# Fitting a minibinder to a Helicobacter N-acetyltransferase

The target, UDP-4-amino-4,6-dideoxy-N-acetyl-beta-L-altrosamine N-acetyltransferase from Helicobacter: MIEFKNFVDLNAVERVLVFAWRNHLHIAPLMKTQTIPLKEHLKFIESLKQDKSKRYFLVIDGDEVLGVVCFVDIKLGISCEFGIYQNPDLRGFGAKLMEAMLQYASEVLKVKILHACAFNHNKKAIALYTKFGFCLTKKDTTMSYFLLEISANTCDTNCKNTESQTAIPNNSAGGGGI

The starting binder, a 77-residue miniprotein: MSEAERELLEELERRMEELREDVEFGEEEEEELEEAIEMLREVVSGDPSTVRRALMALRLLARMYSPRSREYRRRRR

Predicted starting complex, target first:
Amino acid sequence: MIEFKNFVDLNAVERVLVFAWRNHLHIAPLMKTQTIPLKEHLKFIESLKQDKSKRYFLVIDGDEVLGVVCFVDIKLGISCEFGIYQNPDLRGFGAKLMEAMLQYASEVLKVKILHACAFNHNKKAIALYTKFGFCLTKKDTTMSYFLLEISANTCDTNCKNTESQTAIPNNSAGGGGI
Amino acid sequence: MSEAERELLEELERRMEELREDVEFGEEEEEELEEAIEMLREVVSGDPSTVRRALMALRLLARMYSPRSREYRRRRR
């Protein structure tokens, strides 16, 4: 059973665990702020108690800690941006994290539009988003921006009905800053 | 507390000490590591059932202070 544990409810072991994930060599380069010191990480978690536009979750499945799902710029019933990153010791849980994220976004946040972004070099995140029906809406020199309409699966821009033959089993995308 | 948990607690303390001894730190990295280790120890001392997750966190902390990770983090600063 998948559980979302809000960052504001994490114990200190879990806060250190996420800190170490966030600064892991396979995750940090994919984040806008890259690495962060422990004090800034803890201050960020504390700030979430007062910020209704953001929700960050540790995702747990039984005894396994799968990764992080987050939502930023939350407009309940309308839209939000999401981000995910996988426990670097696991492989192949990107799709499971995406499915859990989509269920929460549609059933709890009730949003109709999901946004995402990824560095242009984050091929795994881009492939994962495309597999789940996200369409590219904008691309600049460093970032690609994506959109999914939950009530509709079509995109009028660079979206293609191409199934990825090289599904990326262990990748997580970094969204907004942590 | 079960015997398995006691063995894991002993392993946790051993690994914490090894991490402190095996790495040459700058002053800021040493303070950061010590704060993180103390956060783990405090939770585990109050609830030994958290020891498995604490060991997971400690393993990842050790990776953060590997030469390659320290080089990457140092350049960002």

The site centres on a helical stretch of the target that includes V13, V16, L17, F19 and W21. Around it lie target L38 and L42 on another helix, V65 on a strand, and loops carrying L25 and D89. The binder approaches with its second and third helices.

All structures and binding effects here are computed predictions, not laboratory measurements. Each step modifies the best design so far, called the current lead.

## V23I

Problem: What happens when binder V23, in a loop, becomes the slightly larger isoleucine?

Solution: Predicted affinity is essentially unchanged. Neither side chain makes steady contact with the target, so the extra carbon has little to act on. Binder M56 picks up a contact with target V65 elsewhere, but the starting design remains the current lead.

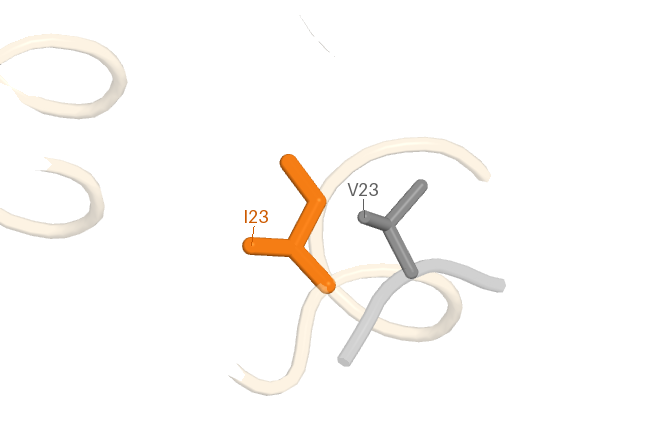
V23I has no target residue near enough to draw; close-ups show old side chains in gray, new ones in orange and target residues in blue. Only one of the repeated predictions is pictured each time, with dashes for its possible hydrogen bonds; the discussion ignores those that don't recur across predictions.

## E32L/A36T/L40F/M64A

Problem: How does the binder fare with E32L/A36T/L40F on helix 2 and M64A on helix 3?

Solution: The set is predicted to impair binding severely, and is dropped. The variant has no reliable placement on the target, so only the old contacts can be read. Binder E32 hydrogen-bonds to the backbone of target L38, which a leucine side chain cannot do. Binder A36 and L40 both meet target V16, where larger residues may crowd each other, and M64 covers target F19, A20 and N23. Any of these changes could be responsible.

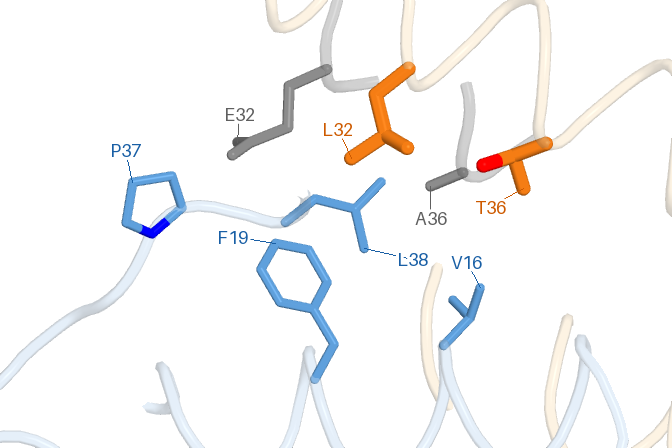
E32L and A36T, overlaid on the earlier design's pose, with target V16, F19, P37 and L38.

## L60H

Problem: What does histidine do in place of binder L60 on helix 3?

Solution: Predicted affinity falls sharply, and the current lead stays. Leucine rests against target W21. Histidine keeps that contact, reaches target P88 and hydrogen-bonds to W21 and D89, while binder S69 loses touch with target L25. Polar groups must shed water to form hydrogen bonds, so new bonds need not bring a net gain. Still, the contacts do not explain a loss this large.

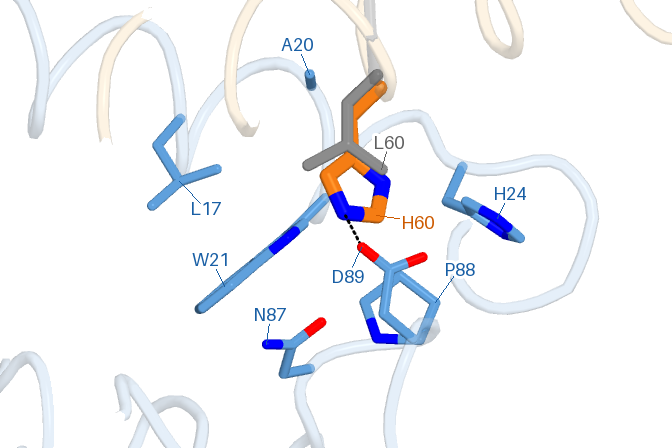
L60H among target L17, W21, P88 and D89.

## M39Y

Problem: How does tyrosine compare with binder M39 on helix 2?

Solution: The replacement is computed to be strongly unfavorable and is not kept. Both residues touch target A12, V16 and L42, so the partners alone give no explanation. A flexible methionine may settle among these nonpolar side chains more easily than a rigid ring with a hydroxyl group.

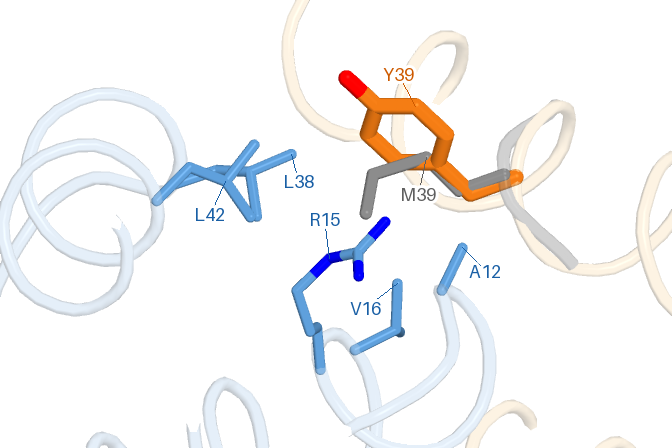
M39Y beside target A12, V16 and L42.

## E32D/R53S/M56F/S69D

Problem: What follows from combining E32D on helix 2 with R53S/M56F/S69D on helix 3?

Solution: Together they are expected to reduce affinity greatly, so none is retained. The shorter binder D32 keeps the backbone hydrogen bond to target L38 but no longer reaches target F19. Binder S53 gives up arginine's salt bridge to target E14, while F56 meets target L17 as methionine did. Binder D69 and R68 both come away from target L25, and binder Y72 loses target P29 and Q34. With losses so widespread, no single replacement can be blamed.

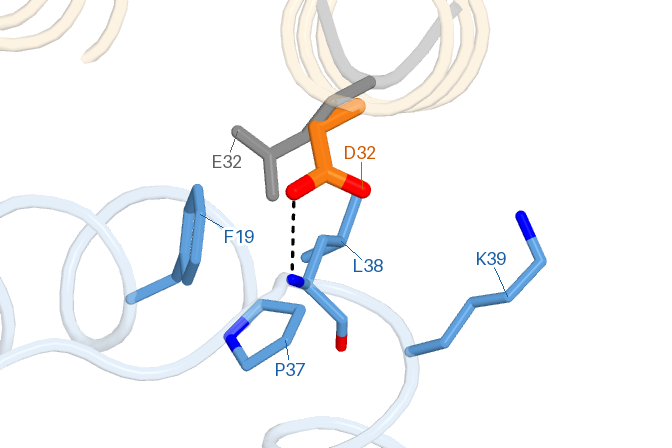
E32D with target F19, P37, L38 and K39.

## E32F/L61I/M64Y/S69V

Problem: What is the effect of E32F on helix 2 alongside L61I/M64Y/S69V on helix 3?

Solution: This combination is predicted to be highly damaging and is set aside. No dependable binding arrangement emerges. In the current lead, binder E32, L61 and M64 all touch target F19, so two new rings and a differently branched side chain might overcrowd that area. Phenylalanine also cannot supply glutamate's hydrogen bond. What valine does near target L25, the partner of binder S69, is unknown.

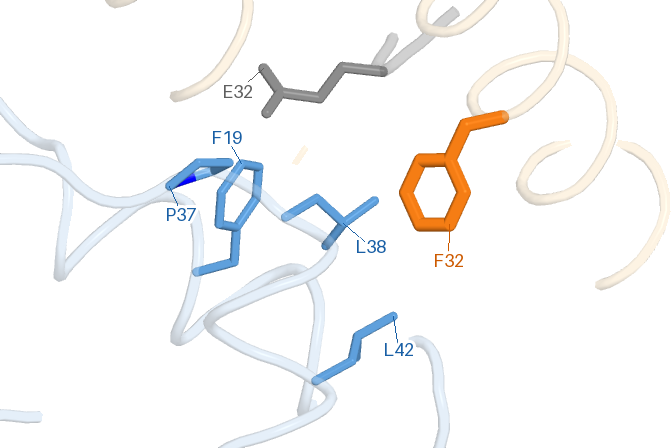
E32F, overlaid on the earlier design's pose, with target F19, P37, L38 and L42.

## R76L

Problem: What happens when binder R76, at the end of helix 3, becomes leucine?

Solution: The replacement is predicted to be tolerated, with no clear gain, and the current lead stands. Both side chains lie against target Q34. Arginine forms no salt bridge here, which may be why its charge is dispensable.

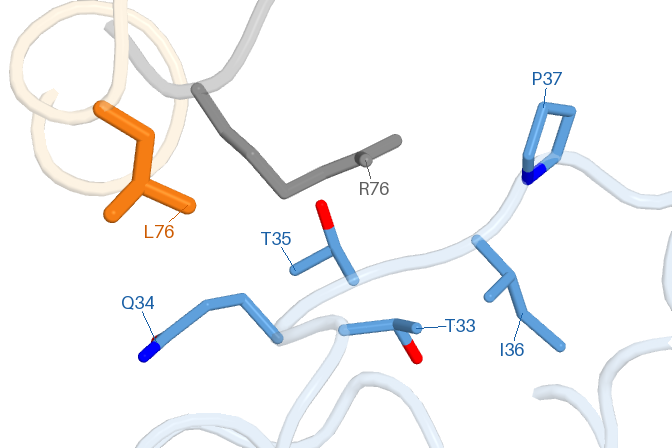
R76L near target T33, Q34 and T35.

## E35R/R53Q/L60H/P67H

Problem: How does E35R on helix 2 perform together with R53Q/L60H/P67H on helix 3?

Solution: Predicted affinity rises, and this variant becomes the current lead. Binder R35 touches target L38 as glutamate did, while Q53 loses the salt bridge to target E14. Binder H60 again hydrogen-bonds to target W21 and D89 and meets P88, and now it also touches L17. Binder H67 reaches target L25, which proline did not, as binder R68 and S69 let go of it. Binder M64 loses target A20.

Removing a proline may let helix 3 sit differently, but no replacement can be credited individually. L60H alone was strongly unfavorable in the model, so its effect appears to depend on the accompanying changes.

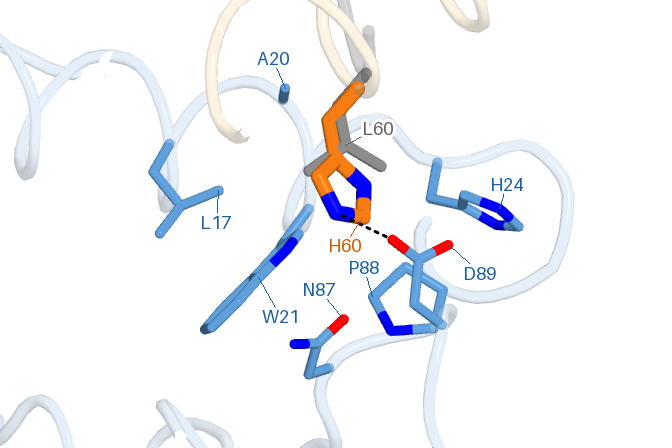
L60H in the combined variant, with target L17, W21, P88 and D89.

## H60W

Problem: What does the larger ring system of tryptophan do at binder position 60?

Solution: H60W is predicted to impair binding heavily, so histidine stays. Tryptophan touches target W21, P88 and D89 and extends to H24, but it loses L17 and both hydrogen bonds. In this background, the spot seems to suit a compact ring whose nitrogens can pair with nearby polar groups.

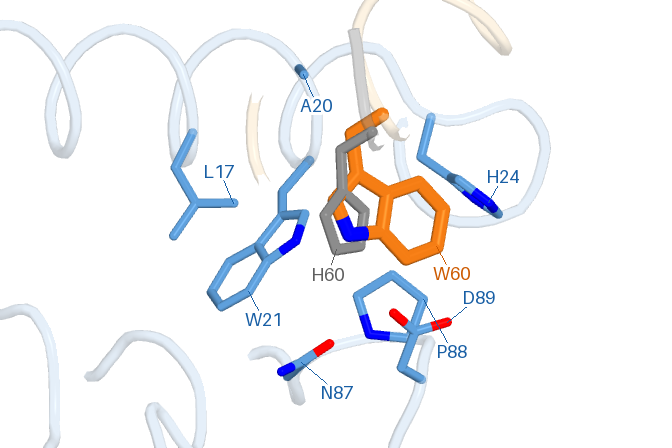
H60W among target L17, W21, H24, P88 and D89.

## M64V

Problem: How does the shorter, branched valine compare with binder M64 on helix 3?

Solution: M64V is expected to enhance affinity, and it joins the current lead. Methionine lies against target F19 and N23. Valine keeps N23 and contacts A20, while binder Y65 takes over at F19. A compact side chain may fit better here and leave room for its aromatic neighbor. The earlier alanine and tyrosine came with other replacements, so they do not establish a size rule.

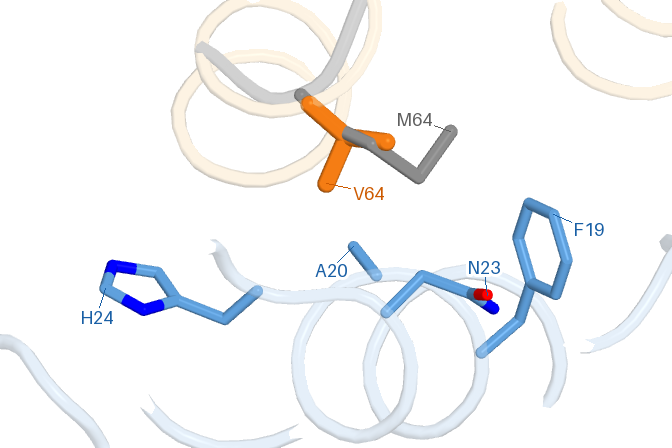
M64V with target F19, A20, N23 and H24.

## R35I/Q53Y/M56V/R63S

Problem: What comes of R35I on helix 2 plus Q53Y/M56V/R63S on helix 3?

Solution: The group is computed to be unfavorable and is not carried forward. Binder I35 retains target L38, and Y53 spreads over target V13, E14, L17 and V65, where glutamine made only glancing contacts. However, binder V56 loses V65 and only grazes L17, and S63 gives up the salt bridge to target D89. Binder A54 and Y65 also lose target V13 and F19, respectively. These losses plausibly outweigh whatever the tyrosine adds.

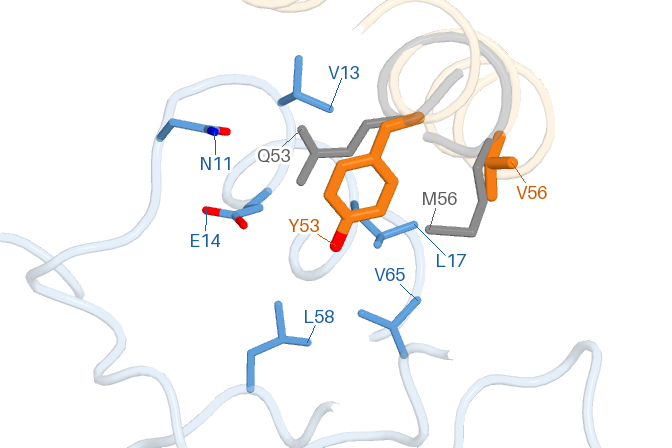
Q53Y and M56V with target V13, E14, L17 and V65.

## E32K/V43F/R59H/R68Q

Problem: How does the binder respond to E32K/V43F on helix 2 and R59H/R68Q on helix 3?

Solution: Predicted affinity falls steeply, leaving the current lead in place. Binder K32 loses the hydrogen bond to target L38, as expected if a backbone NH needs an acceptor. Binder F43 keeps target A12 and V13 and adds N11. Binder H59 trades a salt bridge with target D89 for a hydrogen bond, Q68 drops the hydrogen bond to target N23, and Y65 leaves target F19. The weakened polar pairings are plausible causes, though they are not tested separately.

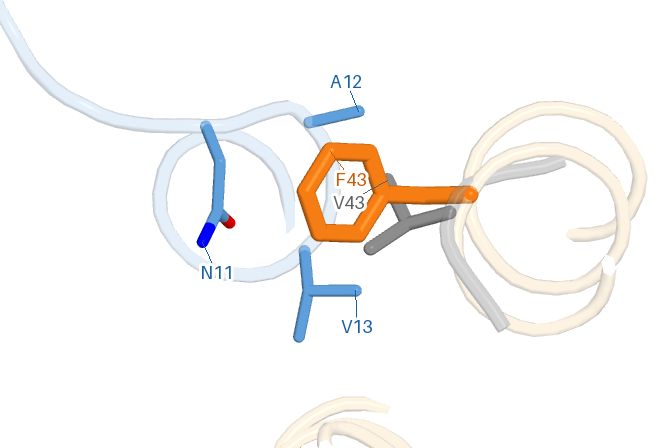
V43F beside target N11, A12 and V13.

## Q53R

Problem: What happens when binder position 53, on helix 3, returns to arginine?

Solution: Q53R is computed to be about neutral, and glutamine is kept. Arginine restores the salt bridge to target E14 and rests against V13. Meanwhile, binder Y65 loses target F19 and binder R68 loses its hydrogen bond to target N23. Gains and losses may cancel, or the salt bridge may simply be worth little.

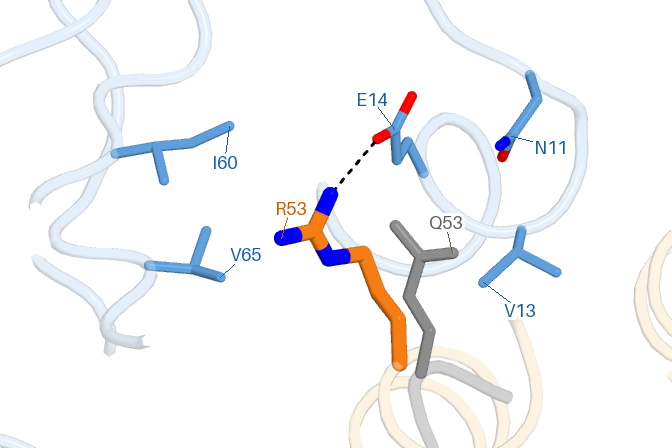
Q53R with target N11, V13, E14 and V65.

## L40M/A54S/R59N/R63Y

Problem: What results from L40M on helix 2 with A54S/R59N/R63Y on helix 3?

Solution: The set is expected to reduce affinity substantially and is discarded. Binder M40 still meets target V13 and V16, and S54 still meets V13, though it brings a hydroxyl to a nonpolar surface. Both salt bridges to target D89 disappear: binder N59 has no steady partner, and Y63 lies against target H24 and L25 instead. Binder Y65 also loses target F19. Taking both positive charges away from the aspartate is a likely, but unisolated, cause.

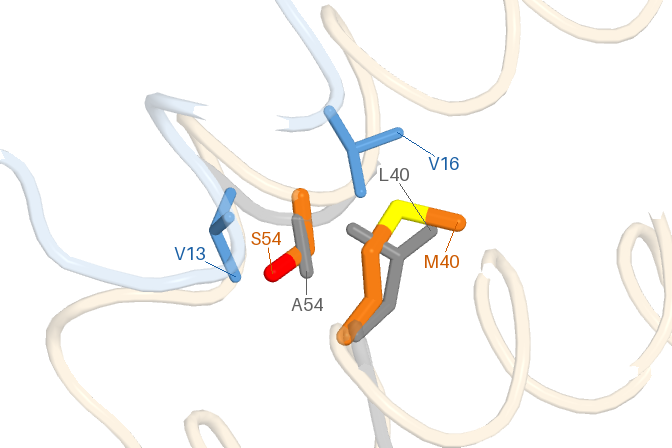
L40M and A54S with target V13 and V16.

## Q53N/A54I/M56W/R59Y

Problem: What is the effect of Q53N/A54I/M56W/R59Y, all on helix 3?

Solution: They are predicted to be very damaging, and the current lead is unchanged. The variant cannot be placed on the target with any certainty. Binder Q53 only skims the surface in the lead, but A54 sits against target V13 and M56 against L17 and V65, where bulkier residues may not fit. Tyrosine also cannot reproduce the salt bridge from binder R59 to target D89.

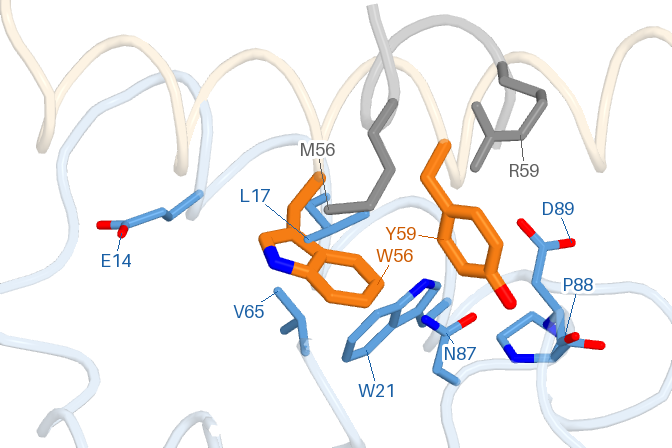
R59Y and M56W, overlaid on the earlier design's pose, with target L17, W21, V65 and D89.

## The final design

The best design carries E35R/R53Q/L60H/M64V/P67H. Its predicted binding is far better than that of the start, and its interface is modelled with confidence.

Final sequence: MSEAERELLEELERRMEELREDVEFGEEEEEELERAIEMLREVVSGDPSTVRQALMALRHLARVYSHRSREYRRRRR

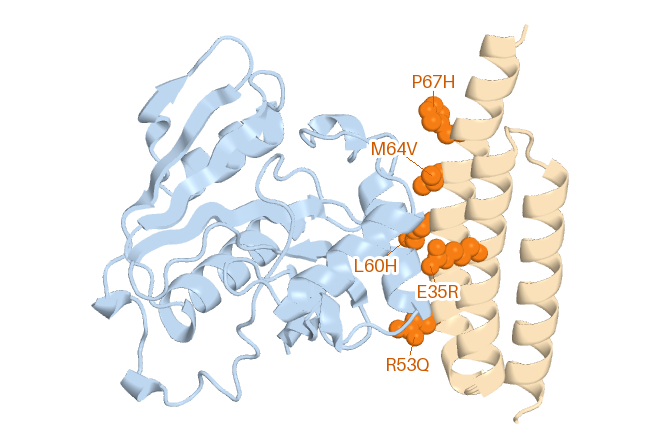
The final complex, with the target in pale blue, the binder in pale orange and side chains that differ from the start as orange spheres.

## What this target wants from a binder

The predictions favor modestly sized nonpolar side chains over target A12, V13, V16, L17 and F19. Binder M39, L40, V43, A54, M56, A57 and L61 provide that cover. The clearest single-replacement evidence supports methionine over tyrosine at binder position 39, and valine over methionine at 64, where Y65 then meets target F19.

Around this patch, the favored design has matched polar partners. Binder E32 hydrogen-bonds to the backbone of target L38, R68 bonds to target N23, and R59 and R63 pair with target D89, although their support comes only from grouped replacements. Binder H60 links target W21 and D89, but is favored only in the company of other changes, in a design where H67 meets target L25.

The tested swaps at binder positions 23 and 76, and Q53R, make little predicted difference. The predictions argue against tyrosine at 39 and tryptophan at 60 and, less directly, against crowding the nonpolar patch, replacing E32 or removing the arginines beside target D89.